Interviewer: The target is a protein from the TACK group of archaea that contains a TrmB transcription regulator N-terminal domain.

Its sequence: MAKAANIKRKIQEEELLQILKEKGPLTRTELMEITGVPRTTLYDKLVKLILKGKVRKVPVKGNGRGRPKVYYEVVS

The starting binder, a nanobody numbered sequentially along its chain: QVKLQESGGGLVQPGGSLRLSCASSVPLSSLSRLGWYRQAPGKQRELVAGISRRGYTNYADSVKGRFTISRDDAKNTVFLQMNSLTTEDTAVYYCNALLISGGYAEDYWGQGTQVTVSS

What is the site like?

Designer: It spans a helix end and loop around target E22 and P25, nearby E30, and a strand region including V58 to K61 and Y71. Binder CDR1 rests on P25, CDR2 meets E22, and CDR3 runs along the strand. All structures and outcomes here come from prediction, with no binding measured.

Interviewer: Does the first trial, S32Y/G103S, do anything to binding?

Designer: Not really, it's predicted to be neutral, so the starting design remains the current lead. In CDR1, Y32 keeps serine's contact with target P25 and reaches E73. In CDR3, position 103 only grazes target V58 and P59 either way, while neighboring G102 gains a backbone hydrogen bond to target R56. The extra contacts bring no net benefit.

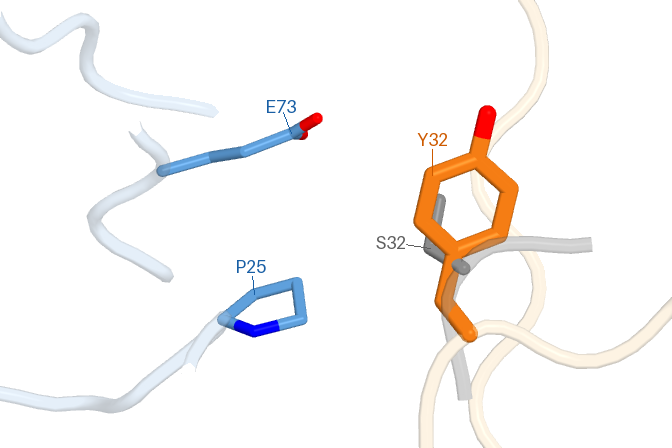
S32Y beside target P25 and E73, with the old side chain gray, the new one orange and target residues blue. Here and below, any dashes link polar atoms that lie close in one sampled model; the discussion ignores those that don't recur across predictions.

Interviewer: Would you call Y104I/A105L better, worse or a tie?

Designer: Worse, by prediction, with no reliable placement of the binder. In the lead, CDR3's Y104 lies against target P59 and K61. A105 hydrogen-bonds to both, backbone to backbone, and nestles against V60 and Y71. Leucine may crowd that pairing, but losing the flat aromatic ring could also matter.

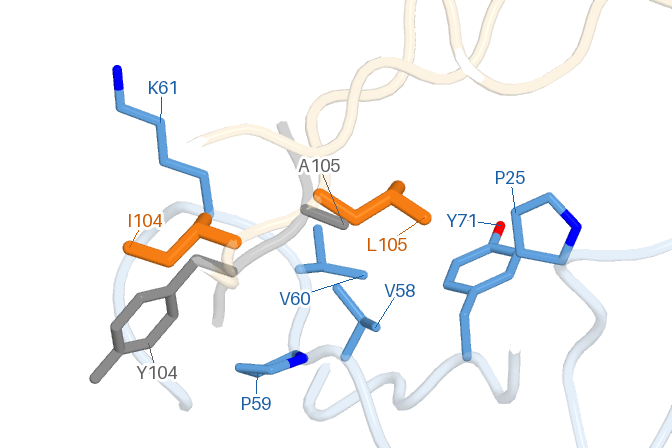
Y104I/A105L with target P25, V58 to K61, and Y71.

Interviewer: Does R54E/A105I improve binding?

Designer: No, it's a predicted regression, and the pose becomes uncertain. CDR2's R54 only brushes target K21, but glutamate puts negative charge near an acidic neighbor, target E22. Isoleucine also adds branched bulk at 105. Either could be responsible.

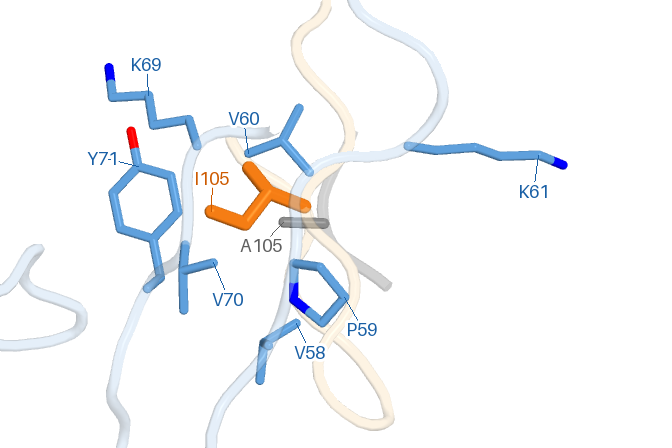
A105I laid onto the earlier design's pose, with target V58 to K61 and K69 to Y71.

Interviewer: After R33D/S52D/A105L, does the binder hold on more or less avidly?

Designer: Less avidly, the prediction suggests, again without a dependable pose. CDR1's R33 forms a salt bridge with target E30 and hydrogen-bonds to the P25 backbone; aspartate would swap that attraction for repulsion. CDR2's S52 skims target E22 and G24, another awkward spot for an acid. With leucine at 105 too, blame can't be assigned.

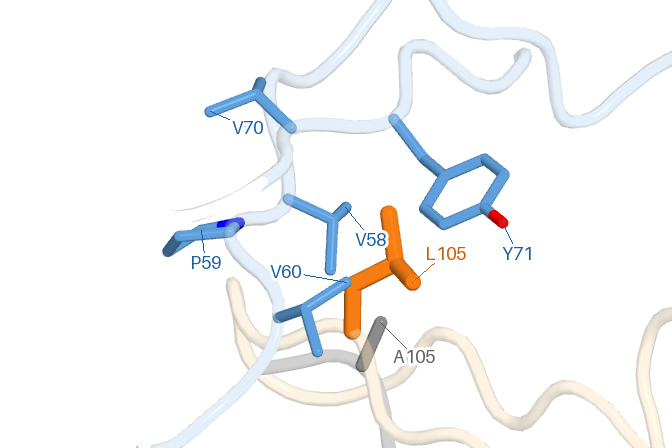
A105L laid onto the earlier design's pose, with target V58 to V60, V70 and Y71.

Interviewer: Weaker or stronger with Y56K/T57S?

Designer: Much stronger, as modelled, and it becomes the current lead. In CDR2, K56 keeps tyrosine's contact with target E22 and adds K23, which S57 now lightly touches. Binder R54 gains a salt bridge with E22, and R33 a hydrogen bond to the K23 backbone. A flexible, positive side chain may help the loop settle by this glutamate, though neither substitution is tested alone.

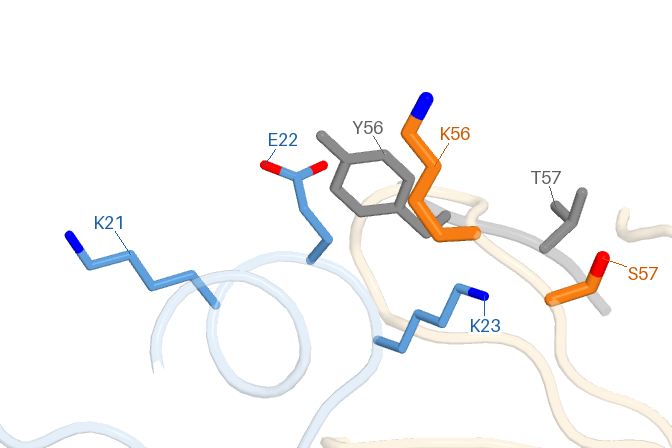
Y56K/T57S with target K21, E22 and K23.

Interviewer: Which way does binding move with R33K/S52H/Y104F?

Designer: Sharply downward in the prediction. K33 keeps the bonds to target E30 and P25 but loses arginine's packing on P25 and L26 and its bond to K23. H52 bonds to the target G24 backbone, whereas serine bonds to E22's. Binder R54 loses its salt bridge, although framework Y37 gains a hydrogen bond to E30. F104 keeps tyrosine's contacts, so I suspect the other substitutions.

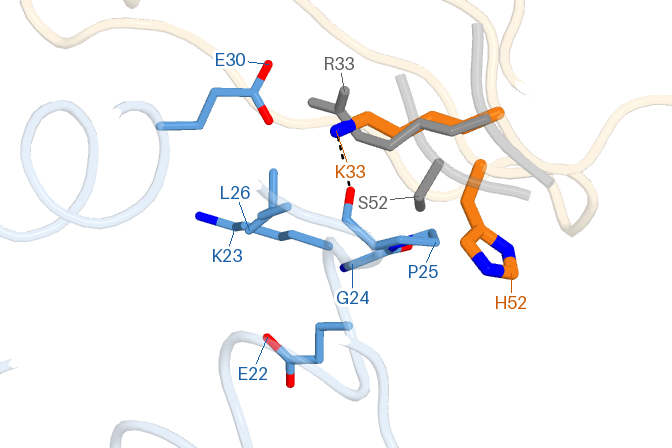
R33K/S52H with target E22 to L26, and E30.

Interviewer: Does R54K/L98K have any effect?

Designer: Yes, it's predicted to weaken binding greatly, leaving no trustworthy pose. CDR3's L98 sits against target P25 and Y71, a nonpolar patch where a charge would probably be costly. Lysine at 54 stays positive but may not reproduce arginine's salt bridge with target E22.

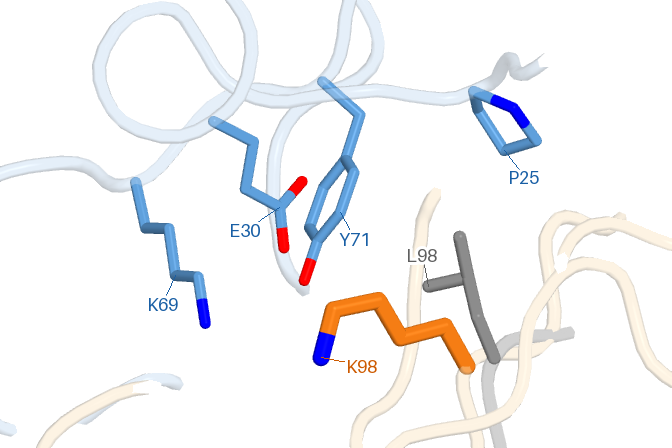
L98K with target P25, E30, K69 and Y71.

Interviewer: Is L98I/E106K/D107E better, worse or level?

Designer: Better, as computed, and all three CDR3 substitutions enter the current lead. E107 keeps aspartate's salt bridge with target K69 and hydrogen bond to Y71, and its longer chain packs against both and V60. I98 keeps target Y71 but leaves P25, and K106 gives up glutamate's contact with K61. Framework Y37 and L47 reach target E30 and I34, while R33 loses its K23 bond. E107's fit is a plausible cause, but isn't isolated.

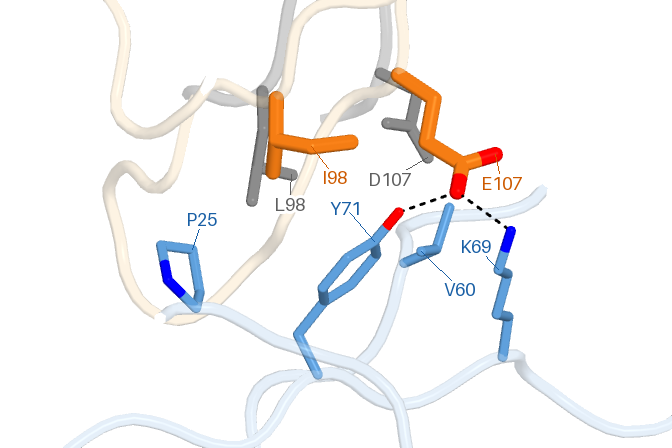
L98I/D107E with target P25, V60, K69 and Y71.

Interviewer: Is Y104D an improvement?

Designer: No, the prediction is a step back. Aspartate still touches target K61 but loses P59, and binder R33 loses its hydrogen bond to the P25 backbone. An acid beside lysine sounds attractive, yet a ring covering the proline seems worth more.

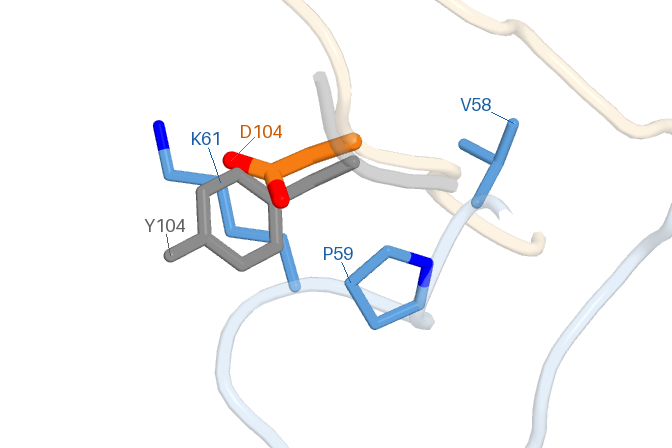
Y104D with target V58, P59 and K61.

Interviewer: More or less avid with S32L/E107Q?

Designer: Far less, it seems from the prediction, with no settled pose. Glutamine has glutamate's shape but no charge for the salt bridge with target K69. Leucine adds bulk beside target P25, where tyrosine was tolerated earlier. That points tentatively toward E107Q.

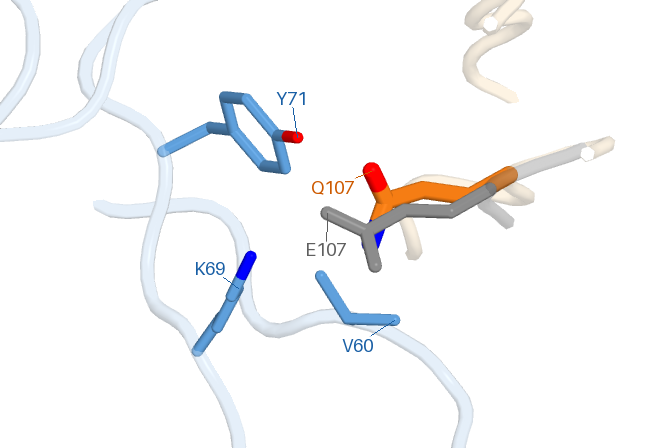
E107Q with target V60, K69 and Y71.

Interviewer: Is N58G/G103S/A105L weaker or stronger?

Designer: Much weaker, as modelled. CDR2's N58 rests on target K23 and I34, whereas glycine only grazes K23. S103 stays peripheral, and L105 keeps alanine's backbone bonds and packing. Elsewhere, binder S32, R33 and L47 lose contact with target P25, L26 and I34, respectively. A gap at 58, crowding at 105 or both may loosen the fit.

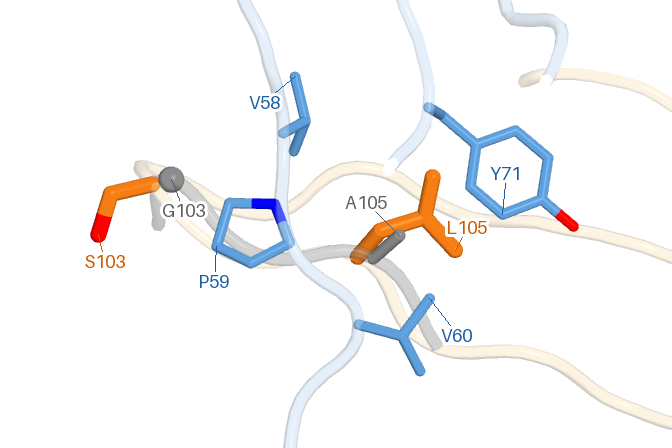
G103S/A105L with target V58 to V60, and Y71.

Interviewer: In which direction does S57T/A105I take binding?

Designer: Steeply downward, by prediction, despite new contacts. T57 makes a backbone hydrogen bond to target K23, and I105 keeps the strand pairing while adding packing on V58 and P59. Binder I98 regains target P25, but R33 loses its packing there and I100 leaves V58. The larger residue may displace its neighbors, though restoring threonine could also undo an earlier gain.

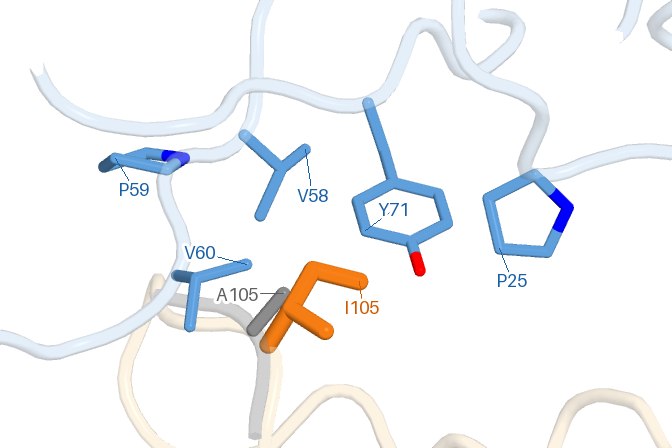
A105I with target P25, V58 to V60, and Y71.

Interviewer: Does S32Y/S57D change anything?

Designer: Yes, predicted binding weakens a great deal. Y32 again touches target P25 and E73, and D57 skims K23 just as serine does, so the contacts don't explain it. S32Y was part of a tie in the starting design, which casts some suspicion on the aspartate.

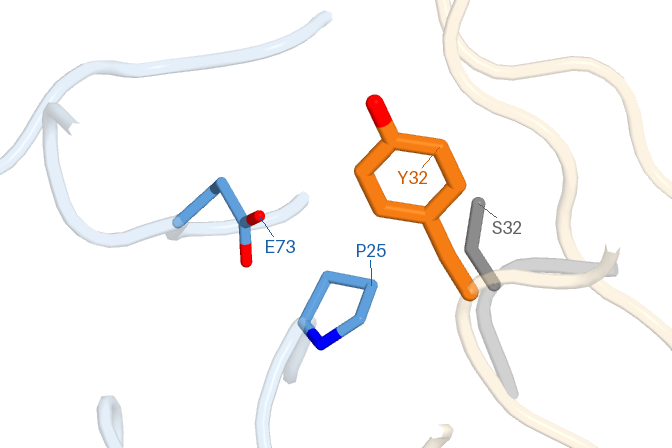
S32Y with target P25 and E73.

Interviewer: How would you rate N58F: better, worse or tied?

Designer: Better in the prediction, making it the current lead. F58 keeps asparagine's contacts with target K23 and I34 and adds L26. Binder R33 and L47 give up L26 and I34, respectively, so the ring appears to take over that patch. Leucine, isoleucine and the hydrocarbon stem of lysine make natural partners for it.

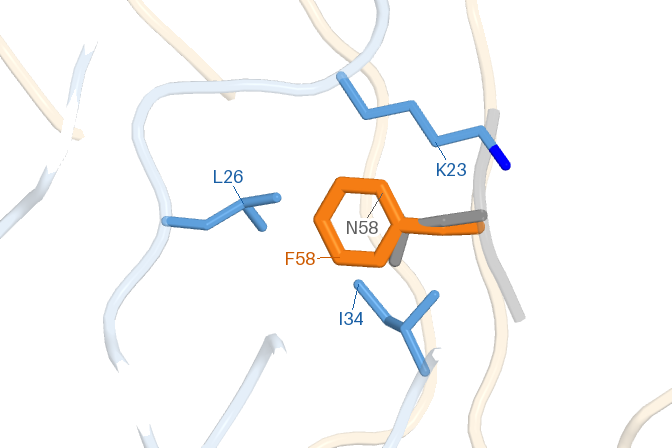
N58F with target K23, L26 and I34.

Interviewer: Does E107K represent an improvement?

Designer: No, a predicted regression. Lysine still lies against target V60 and Y71, but the K69 salt bridge and Y71 hydrogen bond disappear. As the only substitution, it suggests that length alone is insufficient here and the acidic tip matters.

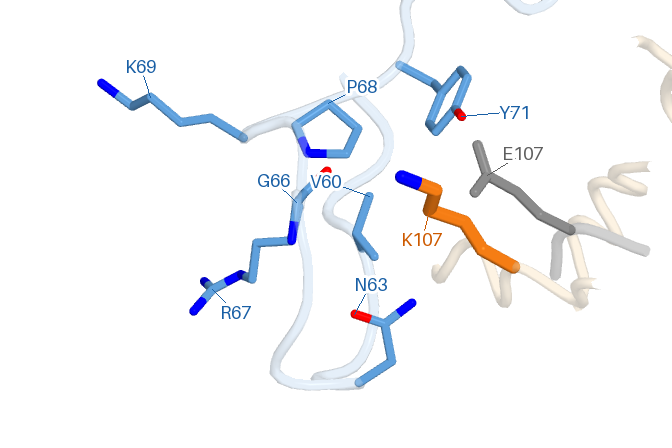
E107K with target V60, N63, G66 to K69, and Y71.

Interviewer: After A105D, is binding more or less avid?

Designer: Much less, as computed, and the binder shifts. D105 keeps the backbone bond to target K61 but loses the one to P59, and touches V58 and V60 but no longer Y71. Binder Y104 loses target P59 and K61, and E107 loses V60. A charge probably fits poorly in this snug, nonpolar spot.

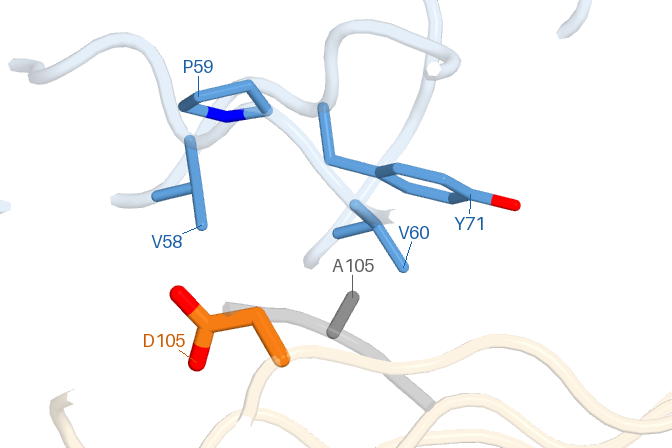
A105D with target V58 to V60, and Y71.

Interviewer: Weaker or stronger with K56P/Y104F/E107Y?

Designer: Far weaker, by prediction, with no credible pose. Proline removes the positive charge beside target E22 and constrains CDR2, while tyrosine cannot form a salt bridge with target K69. F104 is the mildest change, but their effects can't be separated.

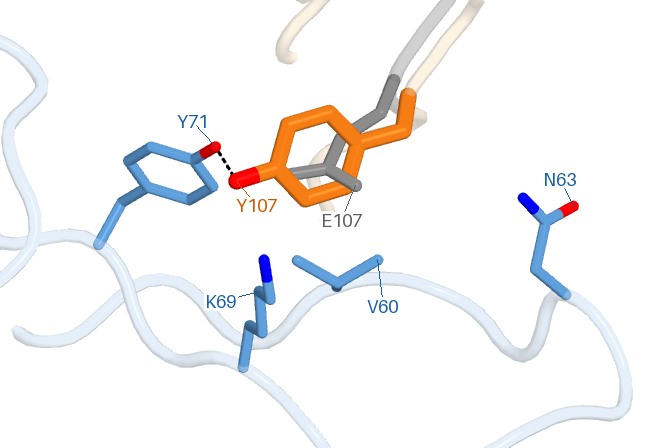
E107Y with target V60, N63, K69 and Y71.

Interviewer: Which design comes out best overall?

Designer: The one carrying Y56K/T57S/N58F/L98I/E106K/D107E. It is predicted to bind far better than the start, with a confidently modelled interface.

Its sequence: QVKLQESGGGLVQPGGSLRLSCASSVPLSSLSRLGWYRQAPGKQRELVAGISRRGKSFYADSVKGRFTISRDDAKNTVFLQMNSLTTEDTAVYYCNAILISGGYAKEYWGQGTQVTVSS

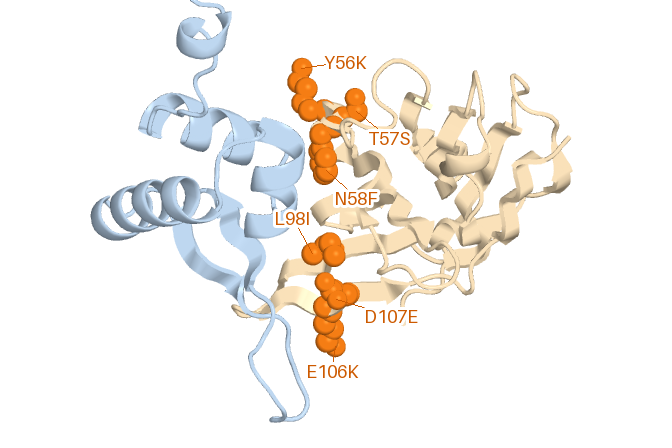
The final complex, with the target pale blue, the binder pale orange and side chains that differ from the start as orange spheres.

Interviewer: So what does this target want from a binder?

Designer: Along the target's strand, the predictions favor a small alanine at binder 105, pairing backbones with P59 and K61, a tyrosine ring at 104 over P59, and glutamate at 107 for K69 and Y71. Nonpolar residues at binder 98 and 100 cover target Y71, P25 and V58.

Across the site, they favor binder R33 for target E30 and the P25 backbone, and F58 against target K23, L26 and I34. Beside target E22, they favor basic R54 and K56 with small serines at 52 and 57, though that evidence comes from combined substitutions.

The clearest things to avoid are an acid at binder 104 or 105 and a positive charge at 107. Every variant with more bulk at 105, a neutral residue at 107, a charge at 98 or a new acid in CDR2 also fares worse in prediction, though always alongside other substitutions.